# A nanobody against dTTP/UTP pyrophosphatase

The binder covers a mixed surface on dTTP/UTP pyrophosphatase from Bacteroidota. Short helical stretches and their neighbouring loops present lysines and arginines, interspersed with acidic and aromatic side chains.

Target sequence: MTSNPNSLFNPLPTFPKLLLASKSPRRHQLLRDSGFDFELVEIDADENYPADLTPEEICTFLAEHKSQHHQSPIQEKILVTADTIVFINNRVLNKPANAQEAAEMLTALSNQTHTVYTGVCLRNDNQTHTFYDKTEVTFHPLTAAEIQHYIENFAPYDKAGSYGVQDWMGYIGVKGIQGCFYNVMGFPIAKFYRELTAFCQNQQSRKT

Starting nanobody (VHH): EVQLVESGGGLVQAGGSLRLSCVASGITLEFSSLAWYRQPPGNERDWVATIGDDDPKYADSVKGRFTVSRDNAKNTLYLQMNSLEPEDTATYYCWDITNHIWGQGTLVTVSS

Co-folded model of the target and the binder:
């Protein structure tokens, strides 16, 4: 607890060190800029999930699945895994394998509202907590020329749905967002902070 | 101030290997999506590989032969090129997608 009126305006609680199991540069940047202390760990997990899952269940399942593939002791730290999906017309849009797939995805998103879901799993040696956030994103109509320009000049192959909200497609193509902007970038940093705070307090209560 | 500097290009015989490096200064590569592009003589730049969120992605023409990786401690992006063919002759560019910064390029020439 840091709510001393004479503090140097450091609002973050003292959290355990995080182990971040994500290769996403966007997630790295968001956590670093928000002041979290973390180490990177590698996890090799497939991205398969059961049929019949809702989008909420897909992202939380995959976040948990990644977490379970970390077999080393976590000790005094908190393992963080995440998975982001883009959902439109009852289907998930993955990362495109090539330019043709990217164009097909952007065409499907054009002049439509889609939903971005991110599942996040927090784990220590005693407990696991998984949550998600969702954000609706609406695009203006996109022309074929705009789509082609984006793919050729921004290489969106590492992004679900073939776009980044923080880049040129976000500048000219996004009509509106309902929900957390950073969730669309790939990590719901505000909800994460609140859920992490509760996770640490729940751990403290159990020790009492 | 901010720059990307490629190195490791040169002349190599067909079937050979080269490892390209791209060293960043003024930025931290860990926070970027990164790509390699190449420009064959007299042609436009072509995408080669991207490394960012998950496993790297590759153009079909280089899959199985090229491997992109990064070393965050050295602030360096790598491209390991194996089984080189004369068609791989190009100037290779490092591209920081997030910050919109290109390197100067390094020439790779593959002789028959």
């Amino acid at each position: 607890m840091t709510s001393n009126p004479n503090s140097l305006f450091n609002p973050l609680p003292t959290f355990p060190k995080l182990l971040l199991a994500s290769k996403s540069p966007r997630r790295h940047q968001l956590l670093r800029d928000s002041g979290f202390d973390f180490e990177l760990v590698e996890i090799d997990a497939d991205e398969n999930y059961p049929a019949d899952l809702t989008p909420e269940e897909i992202c939380t399942f995959l976040a948990e699945h990644k977490s379970q593939h970390h077999q080393s002791p976590i000790q005094e730290k908190i393992l963080v895994t995440a998975d982001t999906i883009v959902f439109i017309n009852n289907r998930v849009l993955n990362k495109p394998a090539n330019a043709q797939e990217a164009a097909e995805m952007l065409t499907a998103l054009s002049n439509q509202t889609h939903t971005v879901y991110t599942g996040v799993c927090l784990r220590n040696d005693n407990q696991t907590h998984t949550f998600y956030d969702k954000t609706e994103v609406t695009f203006h109509p996109l022309t074929a020329a705009e789509i082609q320009h984006y793919i050729e000049n921004f290489a969106p192959y590492d992004k679900a749905g073939s776009y980044g909200v923080q880049d040129w497609m976000g500048y000219i193509g996004v009509k509106g967002i309902q929900g957390c902007f950073y969730n669309v970038m790939g990590f719901p940093i505000a909800k994460f902070y609140r859920e992490l705070t509760a996770f640490c307090q729940n751990q403290q209560s159990r020790k009492t | 101030e901010v720059q990307l500097v490629e190195s490791g290009g040169g002349l190599v015989q067909a079937g050979g290997s080269l490892r390209l490096s791209c060293v960043a200064s003024g930025i931290t590569l860990e926070f970027s999506s990164l790509a390699w592009y190449r420009q064959p003589p007299g042609n436009e730049r072509d995408w080669v590989a991207t490394i960012g969120d998950d496993d790297p992605k590759y153009a079909d023409s280089v899959k199985g032969r090229f491997t992109v990786s990064r070393d965050n401690a050295k602030n360096t992006l790598y491209l390991q090129m194996n089984s080189l063919e004369p068609e791989d002759t190009a100037t290779y560019y490092c591209w920081d997608i997030t910050n919109h910064i290109w390197g100067q390029g390094t020439l790779v020439t593959v002789s028959s």

Every effect reported here rests on a computed assessment of a predicted interface, so neither structures nor outcomes are measured. Residues are numbered sequentially along each chain, without an antibody numbering scheme. Each step modifies the current lead, the best design so far, and is compared with it.

## CDR2 beside target Tyr157 and Asp158

Step 1. Introducing K57W into the binder lowers its predicted affinity. Binder Lys57 rests against target Tyr157, while the tryptophan variant has no reliable pose. A rigid ring may suit this spot less well than a flexible, charged chain.

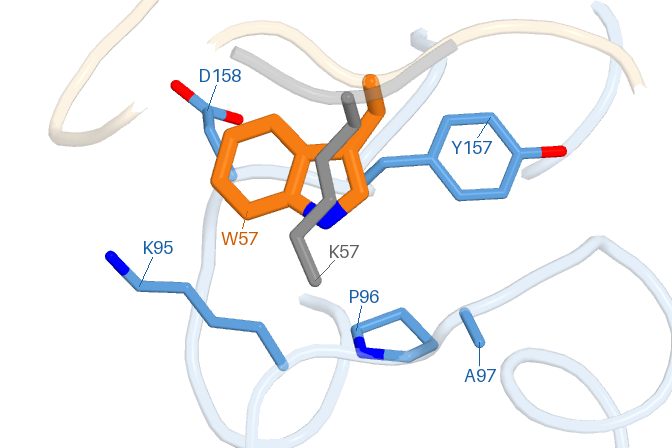
K57W near target Lys95, Tyr157 and Asp158, with the old side chain in gray, the new one in orange and target residues in blue. In every panel, a dashed line is a polar contact in that particular model; the discussion ignores those that don't recur across predictions.

Step 2. Against the target, the G52R variant is predicted to perform far worse than the current lead. Binder Gly52 only grazes target Lys23, Ser24, Pro25 and Asp158, and with arginine the binder cannot be placed confidently. There is probably too little room for a long side chain.

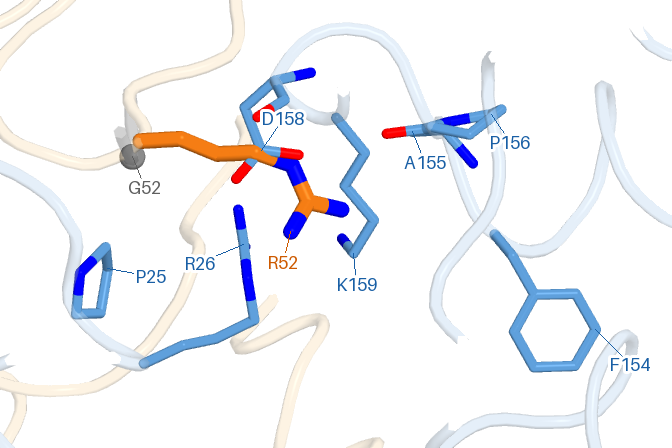
G52R laid onto the earlier design's pose, with target Pro25, Arg26, Asp158 and Lys159.

Step 3. For G52E, the prediction is much weaker binding, again without a dependable pose. Opposite charges fare alike in place of glycine, which suggests a problem of space or backbone shape.

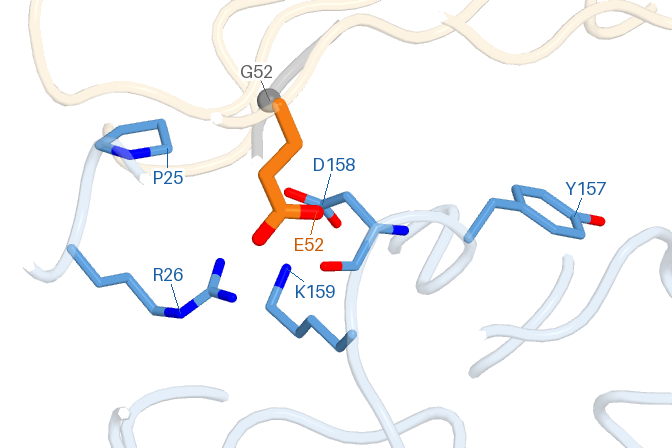
G52E laid onto the earlier design's pose, with target Pro25, Arg26, Tyr157 and Asp158.

## CDR1 and CDR3 along the target helices

Step 4. Introducing S32D reduces the expected affinity. Binder Ser32 only brushes target Pro25, and the variant's placement is uncertain, so the contacts do not explain the loss.

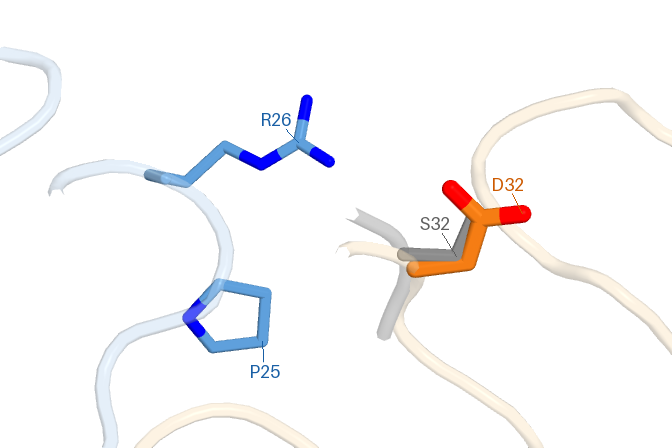
S32D beside target Pro25 and Arg26.

Step 5. The F31Q variant performs far worse than the current lead in the prediction. Binder Phe31 lies against target His28 and Gln29, whereas glutamine yields no trustworthy pose. This helix face seems to need the broad packing surface of a ring.

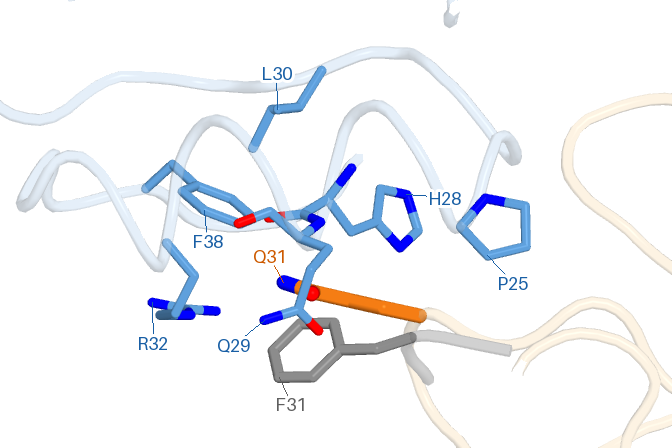
F31Q laid onto the earlier design's pose, with target His28, Gln29 and Arg32.

Step 6. For S33D with H100R, the prediction is much stronger binding, and this variant replaces the starting design as the current lead. Binder Ser33 hydrogen-bonds to target Asp158; Asp33 instead forms salt bridges with target Arg26 and Lys159, despite the like charge of Asp158 nearby. Binder Arg100 packs against target Phe154, as the histidine does.

Elsewhere, binder Trp47 gains packing with target Ala155, binder Gly52 gains a backbone hydrogen bond to target Asp158, and binder Asp53 trades its salt bridge with target Lys95 for one with Lys159. The new charge pairing plausibly drives the gain, but neither swap is tested alone.

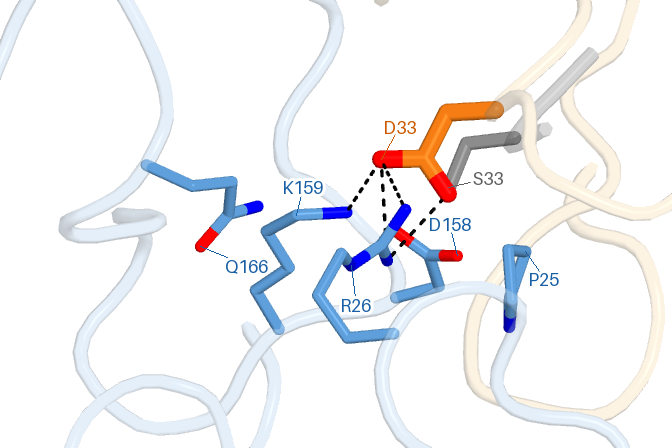
S33D among target Arg26, Asp158 and Lys159.

Step 7. Introducing E30D and D33E together sharply lowers predicted affinity. Binder Glu30 hydrogen-bonds to target His28, but the shorter Asp30 merely skims target Pro25. Binder Glu33 keeps the bridges to target Arg26 and Lys159, yet binder Asp53 loses its own to Lys159, and binder Ile97 comes off target Phe154. Both swaps preserve charge, so reach probably matters at one position or both.

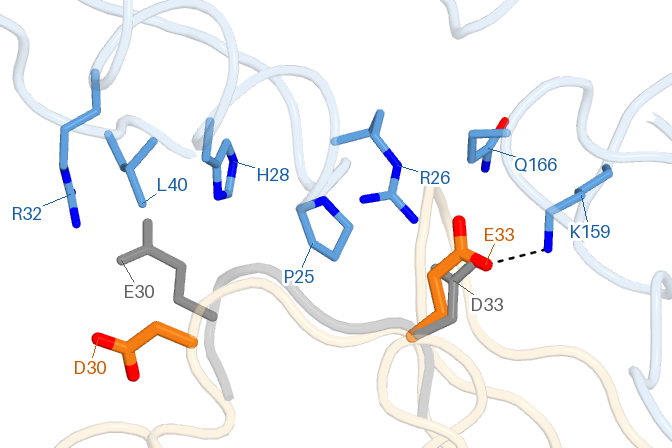
E30D and D33E with target Pro25, Arg26, His28 and Lys159.

## The charged patch at target Arg26, Asp158 and Lys159

Step 8. The G52V variant is expected to bind far more weakly than the current lead. Binder Gly52 hydrogen-bonds through its backbone to target Asp158, and valine leaves the pose unresolved. Even a modest, neutral side chain is costly, supporting the idea that this close approach needs glycine.

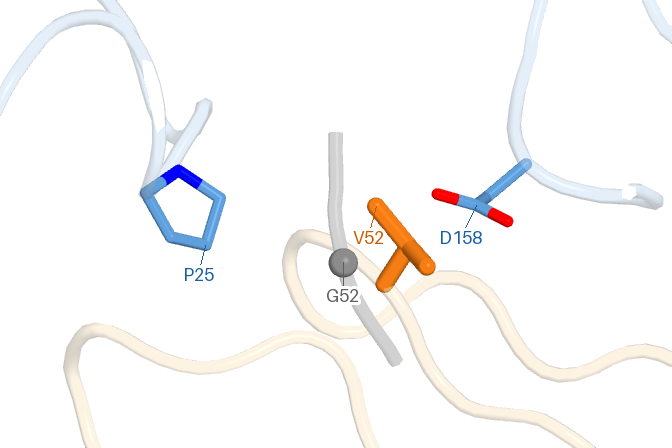
G52V with target Pro25 and Asp158.

Step 9. For D33S with T98D, the prediction is weaker binding. Restoring binder Ser33 replaces the salt bridges with hydrogen bonds to target Arg26 and Asp158. Binder position 98 stays peripheral, grazing target Arg26 as threonine and Gln166 as aspartate.

Binder Asp53 switches back from target Lys159 to Lys95, and both the Gly52 hydrogen bond and the Lys57 packing with target Asp158 disappear from the binder. This fits a role for Asp33 in organizing the patch, although T98D may share the blame.

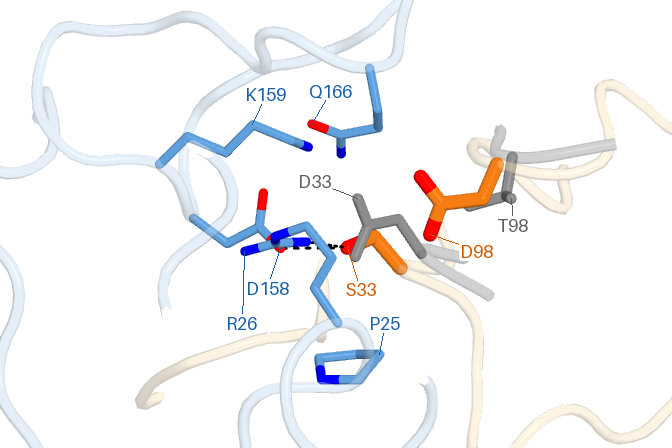
D33S and T98D with target Arg26, Asp158, Lys159 and Gln166.

Step 10. Introducing D53L and W95S greatly decreases modelled affinity, and no convincing pose emerges. In the current lead, binder Asp53 bridges to target Arg26 and Lys159 and hydrogen-bonds to target Ser24 and, through its backbone, Asp158. Binder Trp95 hydrogen-bonds to the backbone of target Asn153. Leucine lacks the charge and serine the reach, so either swap could be responsible.

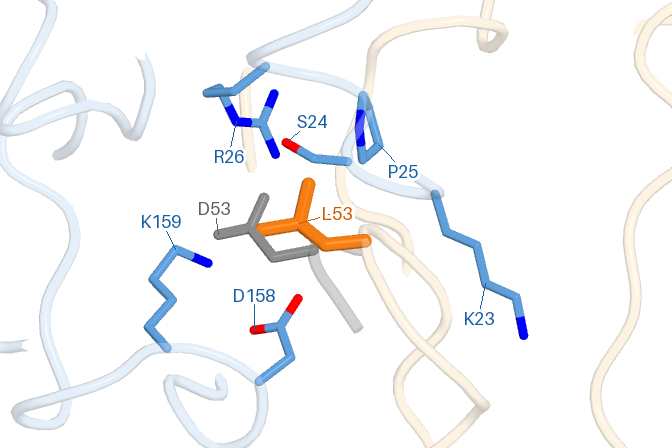
D53L among target Ser24, Arg26, Asp158 and Lys159.

Step 11. Against the target, the D33L variant is predicted to do far worse than the current lead, and its position is unsettled. Leucine cannot reproduce the salt bridges from binder Asp33 to target Arg26 and Lys159, and a hydrocarbon probably sits poorly among those charges.

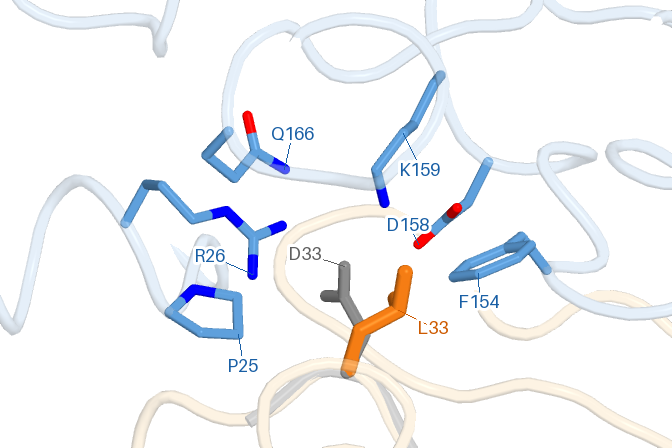
D33L laid onto the earlier design's pose, with target Arg26, Asp158 and Lys159.

Step 12. For D53W, the computed result is a large loss of binding, with no reliable pose. The swap removes the binder carboxylate that engages target Ser24, Arg26 and Lys159. Position 53 is therefore sensitive on its own, though lost charge and added bulk cannot be separated.

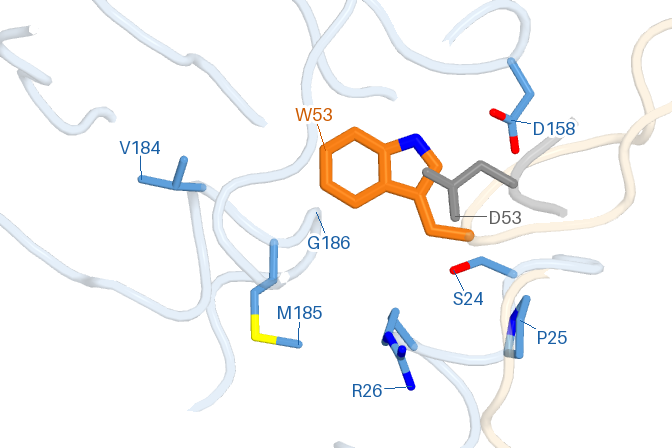
D53W with target Ser24, Arg26, Asp158 and Met185.

## The flanks at target His28, Phe154 and Tyr157

Step 13. Introducing F31Y and R100Y increases predicted affinity, and both swaps pass into the current lead. Binder Tyr31 keeps the phenylalanine's packing against target His28, Gln29 and Arg32 and adds a hydrogen bond to Arg32. Binder Tyr100 retains the contact with target Phe154, extends it to Tyr171 and hydrogen-bonds to the backbone of target Trp168.

The bond from binder Gly52 to target Asp158 is lost. Each tyrosine combines ring packing with a polar contact, and either or both may account for the gain.

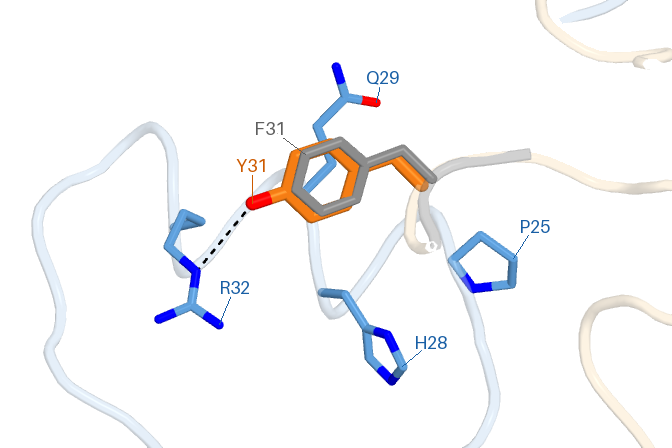
F31Y beside target His28, Gln29 and Arg32.

Step 14. The variant with E30K and K57W is predicted to perform far worse than the current lead. Binder Lys30 gives up the glutamate's hydrogen bond to target His28 and only brushes Pro25. Binder Trp57 lies against target Ala97 and Tyr157, where lysine contacts Tyr157 and Asp158. Binder Asp53 also loses its bridge to target Lys159. K57W is unfavorable alone in step 1, and a positive charge near this basic helix may add to the cost.

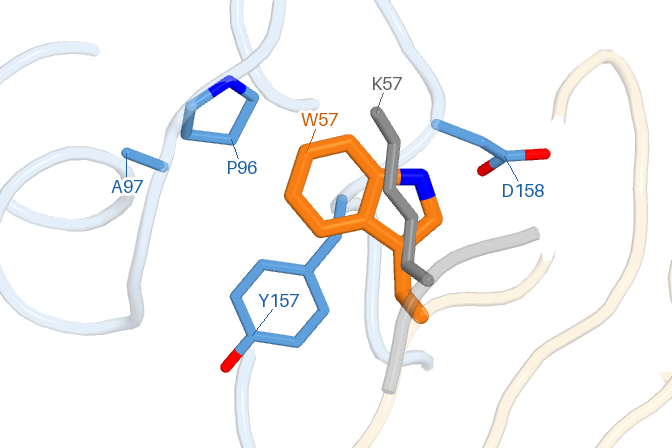
K57W with target Ala97, Tyr157 and Asp158.

Step 15. For Y31F with S32D, the prediction is reduced binding. Binder Phe31 keeps the helix packing and adds contact with target Pro25 and a backbone hydrogen bond to Arg26, but loses the bond to target Arg32. Binder position 32 hardly engages the target in either form. The hydrogen bonds from binder Glu30 to target His28 and from binder Asp53 to target Ser24 also go. Because S32D alone hurts in step 4, this result does not establish the value of the tyrosine hydroxyl.

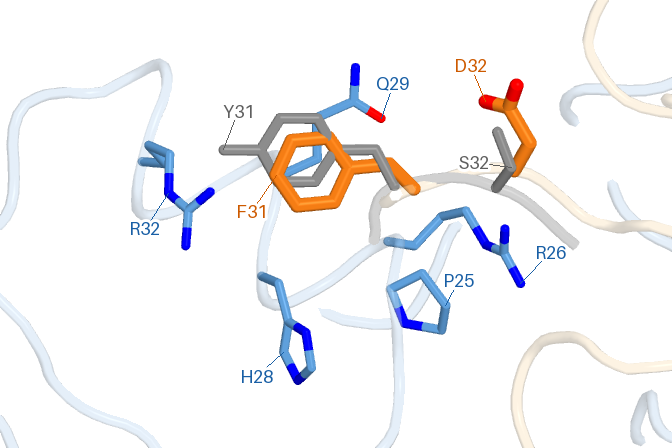
Y31F and S32D with target Pro25, Arg26, His28 and Arg32.

Step 16. Introducing T50V raises predicted affinity, and the swap joins the current lead. Binder Thr50 scarcely reaches target Ala155, whereas Val50 packs against it. Exchanging a hydroxyl for a methyl at nearly constant size probably suits this nonpolar neighbour. Binder Gly52 also regains its backbone bond to target Asp158, and the charge of binder Asp53 no longer sits close to that acid.

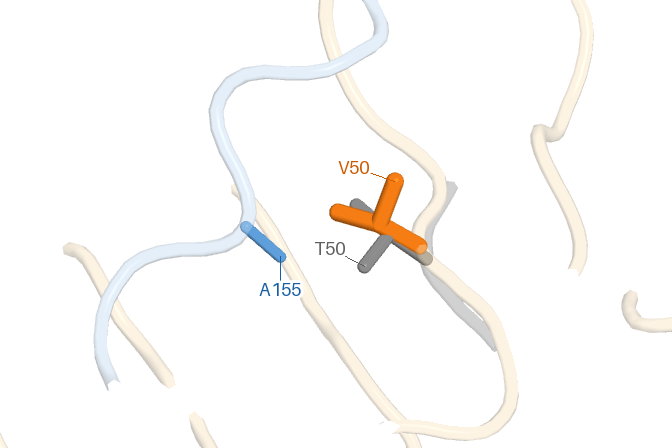
T50V beside target Ala155.

Step 17. Against the target, the variant with K57R and Y100H is expected to do worse than the current lead. Binder Arg57 keeps the lysine's packing and adds hydrogen bonds to the backbones of target Pro96 and Tyr157. Binder His100 holds on to target Phe154 but loses Tyr171 and the bond to Trp168. Those losses may outweigh the new bonds, though the swaps are not tested separately.

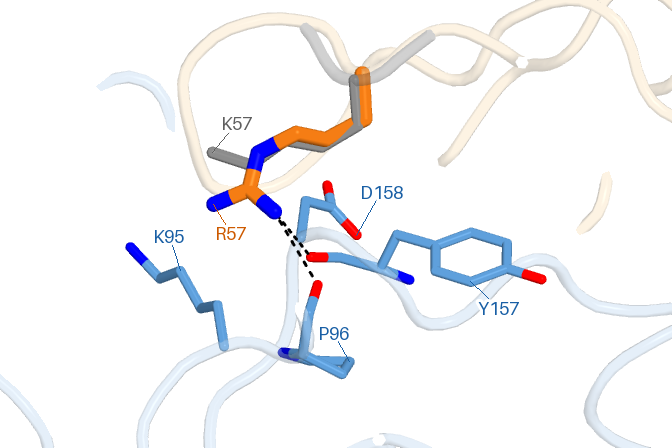
K57R with target Pro96, Tyr157 and Asp158.

## The whole interface

The best design is that of step 16. It carries F31Y, S33D, T50V and H100Y relative to the start, has a confidently modelled interface, and is predicted to bind far better.

Its sequence: EVQLVESGGGLVQAGGSLRLSCVASGITLEYSDLAWYRQPPGNERDWVAVIGDDDPKYADSVKGRFTVSRDNAKNTLYLQMNSLEPEDTATYYCWDITNYIWGQGTLVTVSS

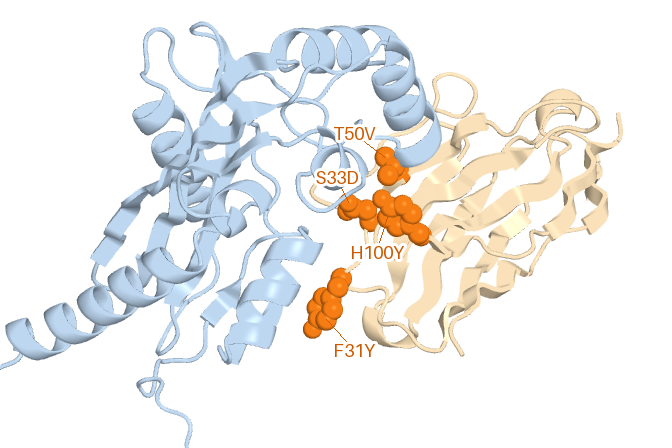
The whole final complex, with the target in pale blue, the binder in pale orange and side chains that differ from the start as orange spheres.

At the charged patch, the predictions favor aspartates at binder positions 33 and 53, facing target Arg26 and Lys159, with glycine at 52 and a small nonpolar valine at 50 against target Ala155. On the flanks, they favor an aromatic ring at binder 31 against target His28 and Gln29. Tyrosines at 31 and 100, the latter reaching target Phe154 and Tyr171, are supported as a pair. Binder Lys57 is worth keeping, as are Glu30 and Trp95, although evidence for those two comes only from combined swaps.

The predictions argue against side chains at binder 52, hydrophobic replacements at 33 or 53, glutamine at 31, aspartate at 32 and tryptophan at 57. Added negative charge appears useful only where it reaches a basic partner.